Student: Which surface of the target, holo-ACP synthase from Dietzia timorensis, does this minibinder cover?

Target: MNTREGRVGVKGVGVDVVDLGAFAASMAEPGTRFAGVFSATERRQARDAAERRGAPSDVARHLGARWAAKEAFIKAWSEALYGQPPPIALEDVRWPEISIVSDAWGRPAIRLGGRIADAVRASLGEVQINISLSHEGETATAYCVLS

Starting binder: MSLYEQARRLLYESASSPYSREELAEIWEEAIELLFEDADFSEEEKERIRRQAKNALKTGGPMLGAQWIIDLVEEIAQ

The predicted pose of the binder on its target:
């Protein structure tokens, strides 16, 4: 929702690049717990996307793109707080609280929840979060802009 | 600070820093050796941990990688 006051300028930007083959190999290791990284919605949408393309083995590739977006978000948040300590230490981040969800047309957006949502609001106030995902071959790229 | 906590610190702090892949590989090798000094792992368990670290470094998303190494270590220790 836009206001008559207009938008505050860019507060932070982040980018991440993920090798999807290596991501898939890491996910295939016995004992890897991807449920602690991805929300139920992310897992469902990755399965649905893989099934629509007739390649159910591609679930990991769709999740890898979402991981790139989560890392890009953390980098953007970190840049926005230049000179200040991180509000949440990396080891305490609950990654499913940074959820990449797609609409009916496949357009991704970040939905923040829980402690992460509270910390963003406390540190930056109201922010608009925009992301863009792209992939070519075995590479996924994500950009995140906080404004 | 325990050897386990030192290893955790090395993994998480390096993962959030702008290190090259080569620099991360060196730091993560040090962290993993601390994990092996802290607890008694079988040779098979050590190989699983080393393999996960190599895969994570190839991925290029080191924050996920650090989390997964620690998750694997904690699962083995249960």

Tutor: It covers a patch of helices, loops and a strand. The target offers nonpolar residues such as Val18, Phe23, Trp67 and Trp95, along with charged ones such as Arg33, Glu71 and Glu91. The structures and binding effects here may be plausible, but all are computed, not measured. Each trial compares a swap in the binder with the parent, the best design so far.

Student: What does M63E do?

Tutor: The modelled interaction gets much weaker. Binder Met63, in helix 4, lies against the target's Glu71, Ile74, Lys75, Leu90 and Trp95. Glutamate leaves no reliable pose, probably because it brings negative charge into a largely greasy site beside Glu71.

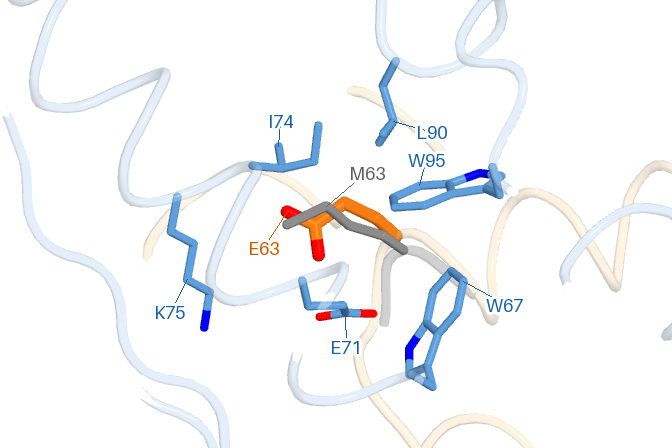
M63E overlaid on the parent's pose near Glu71, Ile74 and Trp95, with the old side chain gray, the new orange and target residues blue. These views use one predicted model apiece and draw its polar contacts as dashes; some don't hold up in repeat predictions, and the text doesn't count them.

Student: And E74I?

Tutor: Predicted affinity is essentially unchanged. Neither side chain at this helix 4 position keeps steady contact with the target, so the parent stays.

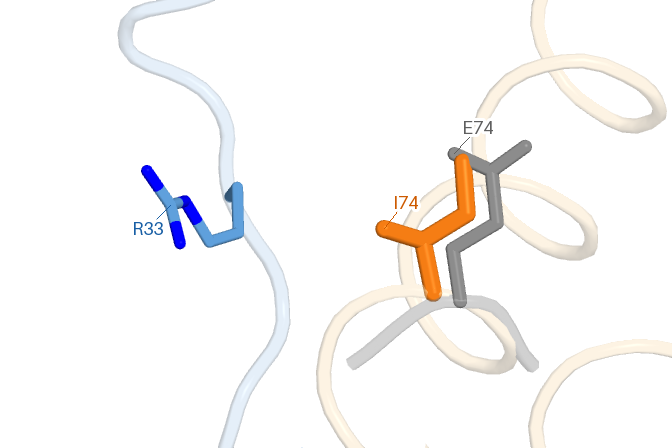
E74I with the target's Arg33.

Student: What about T59I, in helix 3?

Tutor: It is predicted to stabilize the complex greatly. Threonine touches the target's Val18 and Phe23 and hydrogen-bonds to Phe23's backbone. Isoleucine gives up that bond but adds Ala22 and Trp67, keeping the backbone bond to Asp19. Binder Gly60 and Gly61 also gain backbone bonds to the target's Trp67 and Asp16, although binder Arg48 and Asn55 lose contacts. A larger nonpolar side chain seems to fill this hollow better. This becomes the parent.

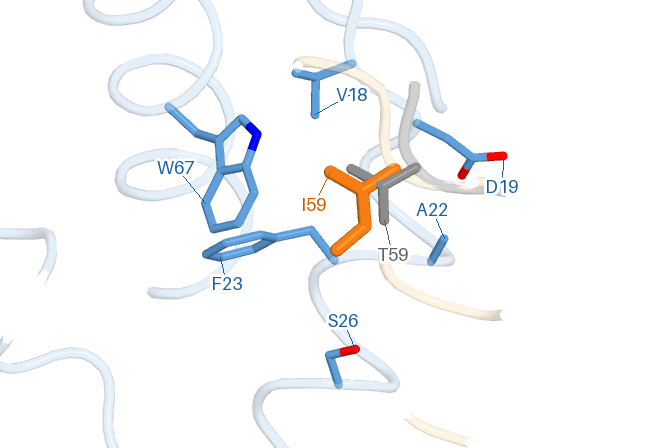
T59I among the target's Val18, Ala22, Phe23 and Trp67.

Student: How does Y12L fare?

Tutor: Predicted affinity is lower. From helix 1, both tyrosine and leucine rest on the target's Leu90 and Glu91. The contacts don't explain the drop, though the ring may cover them more fully.

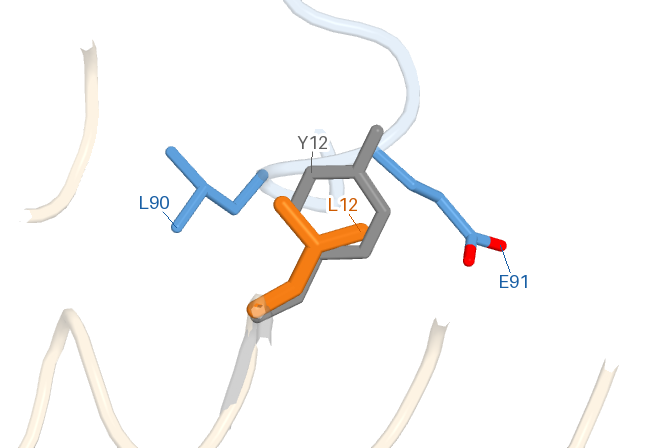
Y12L beside the target's Leu90 and Glu91.

Student: What happens with M63F?

Tutor: It is predicted to destabilize the complex severely. Phenylalanine keeps methionine's partners and the backbone bond to the target's Glu71, and adds Lys75, so no lost contact accounts for this. Perhaps a flexible chain fits where a rigid ring cannot settle.

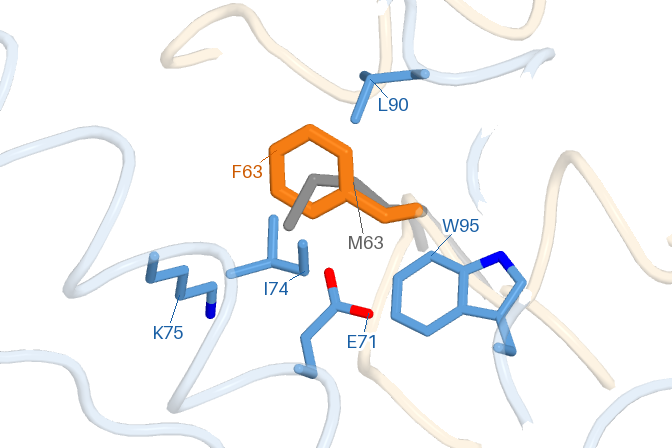
M63F with the target's Glu71, Ile74, Lys75, Leu90 and Trp95.

Student: And G61S, in the loop before helix 4?

Tutor: The modelled interaction weakens sharply. Glycine's backbone bonds to the target's Asp16, whereas serine touches and hydrogen-bonds to Trp67 instead. Binder Ile59 and Gly60 both lose their hold on Trp67, suggesting that even a small side chain displaces the loop.

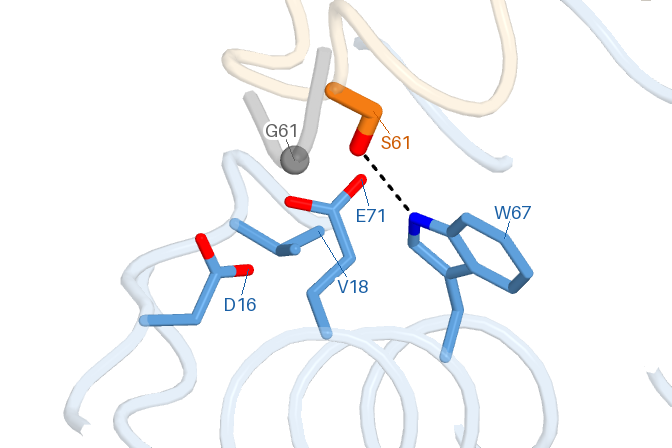
G61S near the target's Asp16 and Trp67.

Student: What does L64F change?

Tutor: Predicted affinity falls a long way. Leucine, in helix 4, nestles against the target's Val37, Trp67, Lys70 and Trp95. Phenylalanine trades Lys70 for Phe34, while binder Ile59 loses Val18 and Gly60 loses its bond to Trp67. The ring may push the neighboring loop out of place.

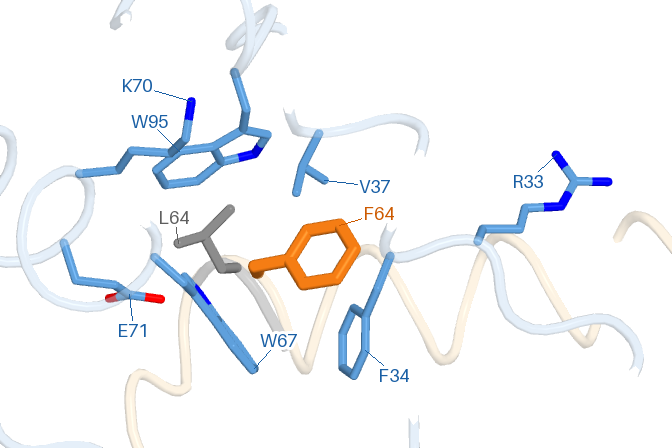
L64F among the target's Phe34, Val37, Trp67, Lys70 and Trp95.

Student: How about R8Y?

Tutor: The modelled interaction gets weaker. Arginine in helix 1 forms a salt bridge with the target's Glu91, while uncharged tyrosine finds no lasting partner. Losing the charge pair is the likely cost.

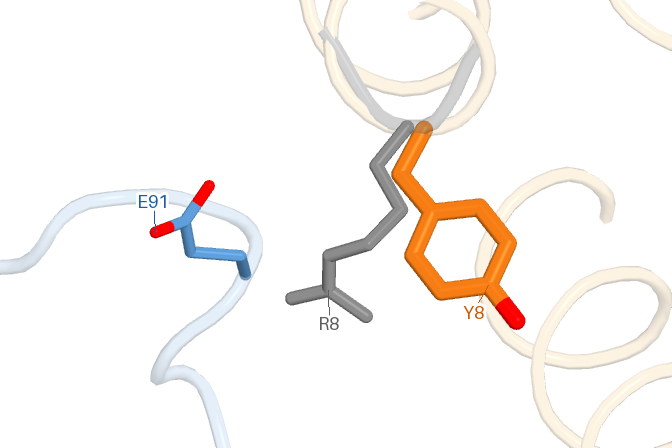
R8Y with the target's Glu91.

Student: And P62S?

Tutor: Predicted affinity stays about level. Proline, at the start of helix 4, only grazes the target's Glu71. Serine's backbone can donate a hydrogen bond, and does so to Glu71, but without evident benefit. The parent keeps proline.

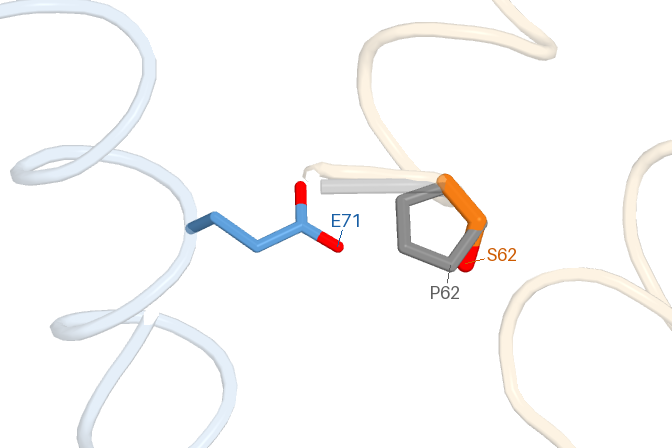
P62S beside the target's Glu71.

Student: What comes of G60I?

Tutor: The swap is predicted to destabilize the complex heavily. This loop glycine bonds through its backbone to the target's Trp67, and with isoleucine no dependable pose emerges. A branched side chain probably lacks room or disfavors the turn.

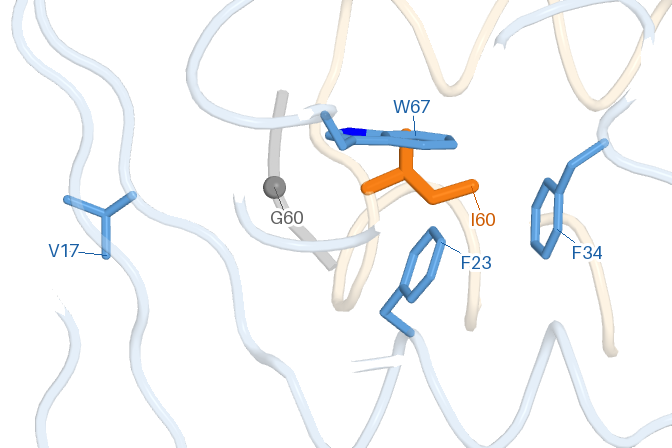
G60I overlaid on the parent's pose, near the target's Val17, Phe23, Phe34 and Trp67.

Student: What about I59K?

Tutor: Predicted affinity is far lower. Isoleucine sits among the target's Val18, Ala22, Phe23 and Trp67, whereas the lysine variant has no trustworthy pose. Burying a charge among those nonpolar groups would presumably be costly.

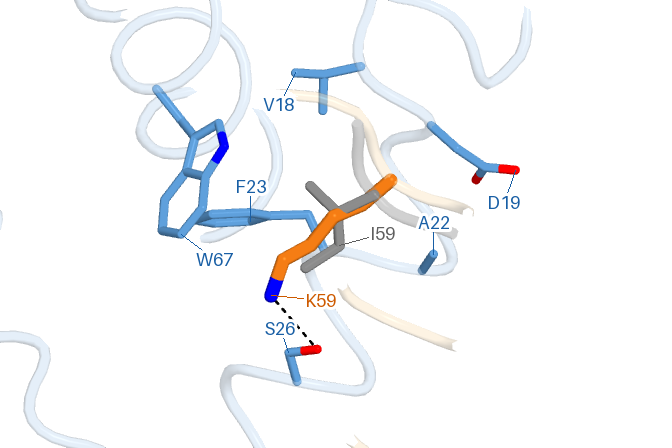
I59K with the target's Val18, Asp19, Ala22, Phe23 and Trp67.

Student: And next door, K58I?

Tutor: The modelled interaction weakens. Both side chains reach from helix 3 to the target's Ala22, so the contacts leave the cause open. Lysine's charge might suit the target's nearby Asp19, though no salt bridge appears.

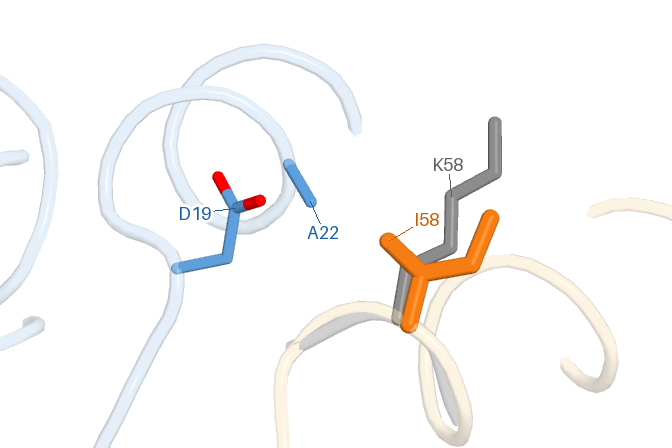
K58I near the target's Asp19 and Ala22.

Student: How does E75Q do?

Tutor: The modelled interaction hardly changes. Glutamate in helix 4 just brushes the target's Gly31 and Arg33. Glutamine bonds to Gly31's backbone and leans on Arg33, but these contacts bring no clear gain, and the swap is not kept.

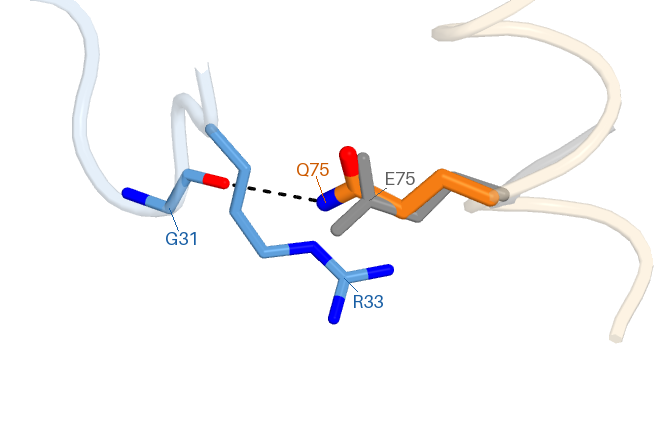
E75Q with the target's Gly31 and Arg33.

Student: What happens with I59F?

Tutor: The modelled interaction becomes far weaker. Phenylalanine keeps the target's Ala22, Phe23 and Trp67 but leaves Val18, spreading toward Asp19 and Ser26. Binder Gly61 also loses its bond to Asp16. The hollow seems to select for shape as well as greasiness.

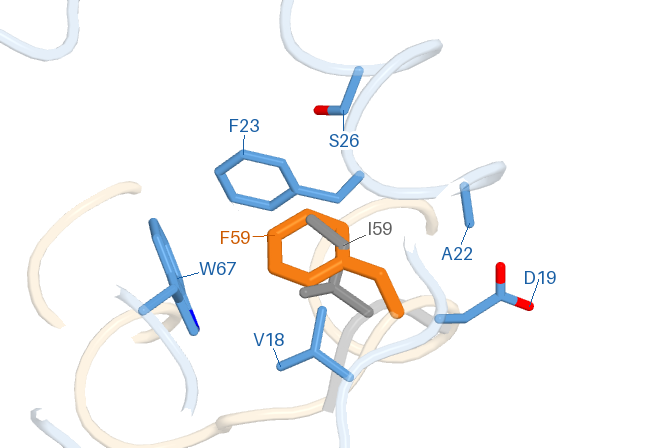
I59F among the target's Val18, Asp19, Ala22, Phe23, Ser26 and Trp67.

Student: And G61Y?

Tutor: Predicted affinity drops steeply. Where glycine bonds to the target's Asp16, tyrosine yields no convincing pose. Together with serine, this suggests the loop has little tolerance for a side chain here.

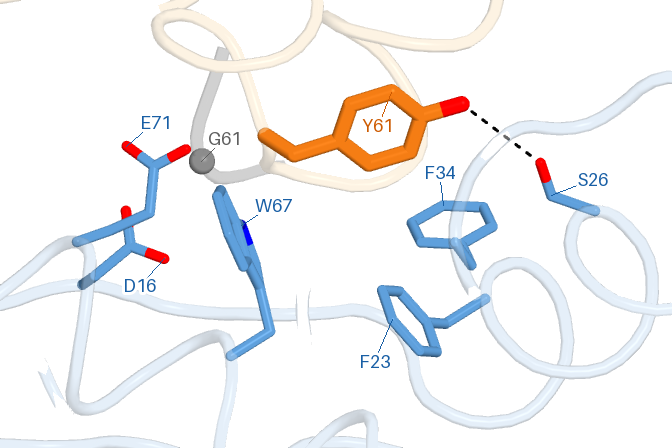
G61Y near the target's Asp16, Phe23, Phe34 and Trp67.

Student: What does E75K do?

Tutor: It is predicted to destabilize the complex. In place of glutamate's glancing contact, lysine puts a positive charge close to the target's Arg33. Repulsion is a reasonable explanation, since neutral glutamine is tolerated.

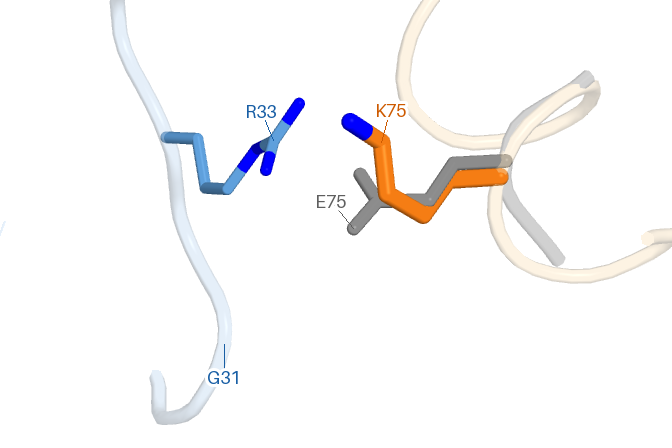
E75K with the target's Gly31 and Arg33.

Student: How about L64Y?

Tutor: Predicted affinity is much lower. Tyrosine reaches the target's Phe34 and bonds to Arg33's backbone, but loses leucine's contact with Lys70. Farther off, binder Arg51 loses its salt bridge to Glu29, and Gln52 its bond to Ser26. As with phenylalanine, a ring seems to shift the binder's seating.

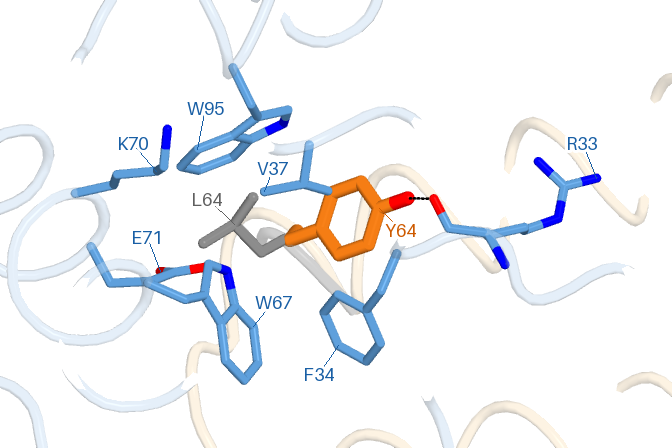
L64Y among the target's Arg33, Phe34, Val37, Trp67, Lys70 and Trp95.

Student: And W68V?

Tutor: The modelled interaction gets stronger. Tryptophan in helix 4 lies on the target's Thr32, Phe34 and Trp67, and valine exchanges Thr32 for Arg33. Binder Ile59 now reaches Phe34, Leu64 presses on Glu71 and Leu72 meets Arg33, though Gln52 loses its bond to Ser26. Less bulk may let the helices settle closer. This swap is kept.

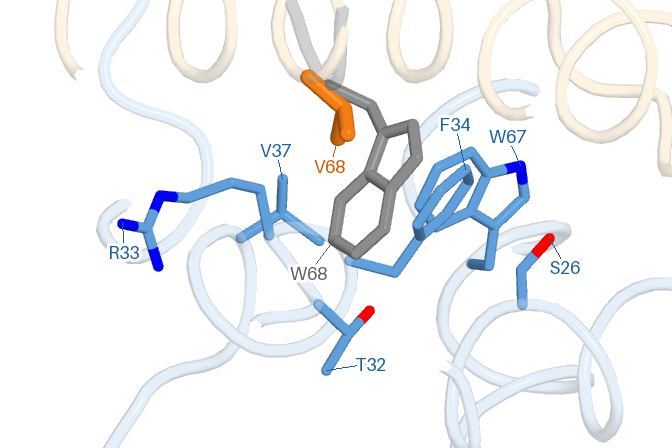
W68V with the target's Thr32, Arg33, Phe34 and Trp67.

Student: Which design comes out best overall?

Tutor: The one carrying T59I and W68V, which has a confidently modelled interface and much higher predicted affinity than the start.

Final binder: MSLYEQARRLLYESASSPYSREELAEIWEEAIELLFEDADFSEEEKERIRRQAKNALKIGGPMLGAQVIIDLVEEIAQ

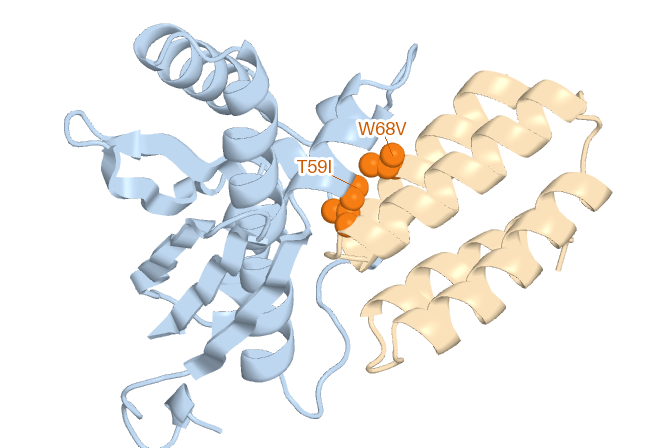
The final complex, with the target pale blue, the binder pale orange and side chains that differ from the start as orange spheres.

Student: So what does this target want from a binder?

Tutor: The predictions favor a nonaromatic, nonpolar core. Binder Ile59 fills the hollow around the target's Val18, Phe23 and Trp67, Met63 lies against Ile74, Leu90 and Trp95, and Leu64 meets Val37 and Trp67. Compact valine does better than tryptophan at binder position 68. Gly60 and Gly61 are best left as glycines, with their backbones bonding to the target's Trp67 and Asp16.

Around that core, the predictions favor binder Arg8 opposite the target's Glu91, Tyr12 over Leu90, and Lys58 beside Ala22. Glutamate or glutamine suits binder position 75, facing the target's Arg33, while positions 62 and 74 tolerate the swaps tried. They argue against rings at binder positions 59, 63 and 64, lysine at 59, glutamate at 63, and a positive charge at 75.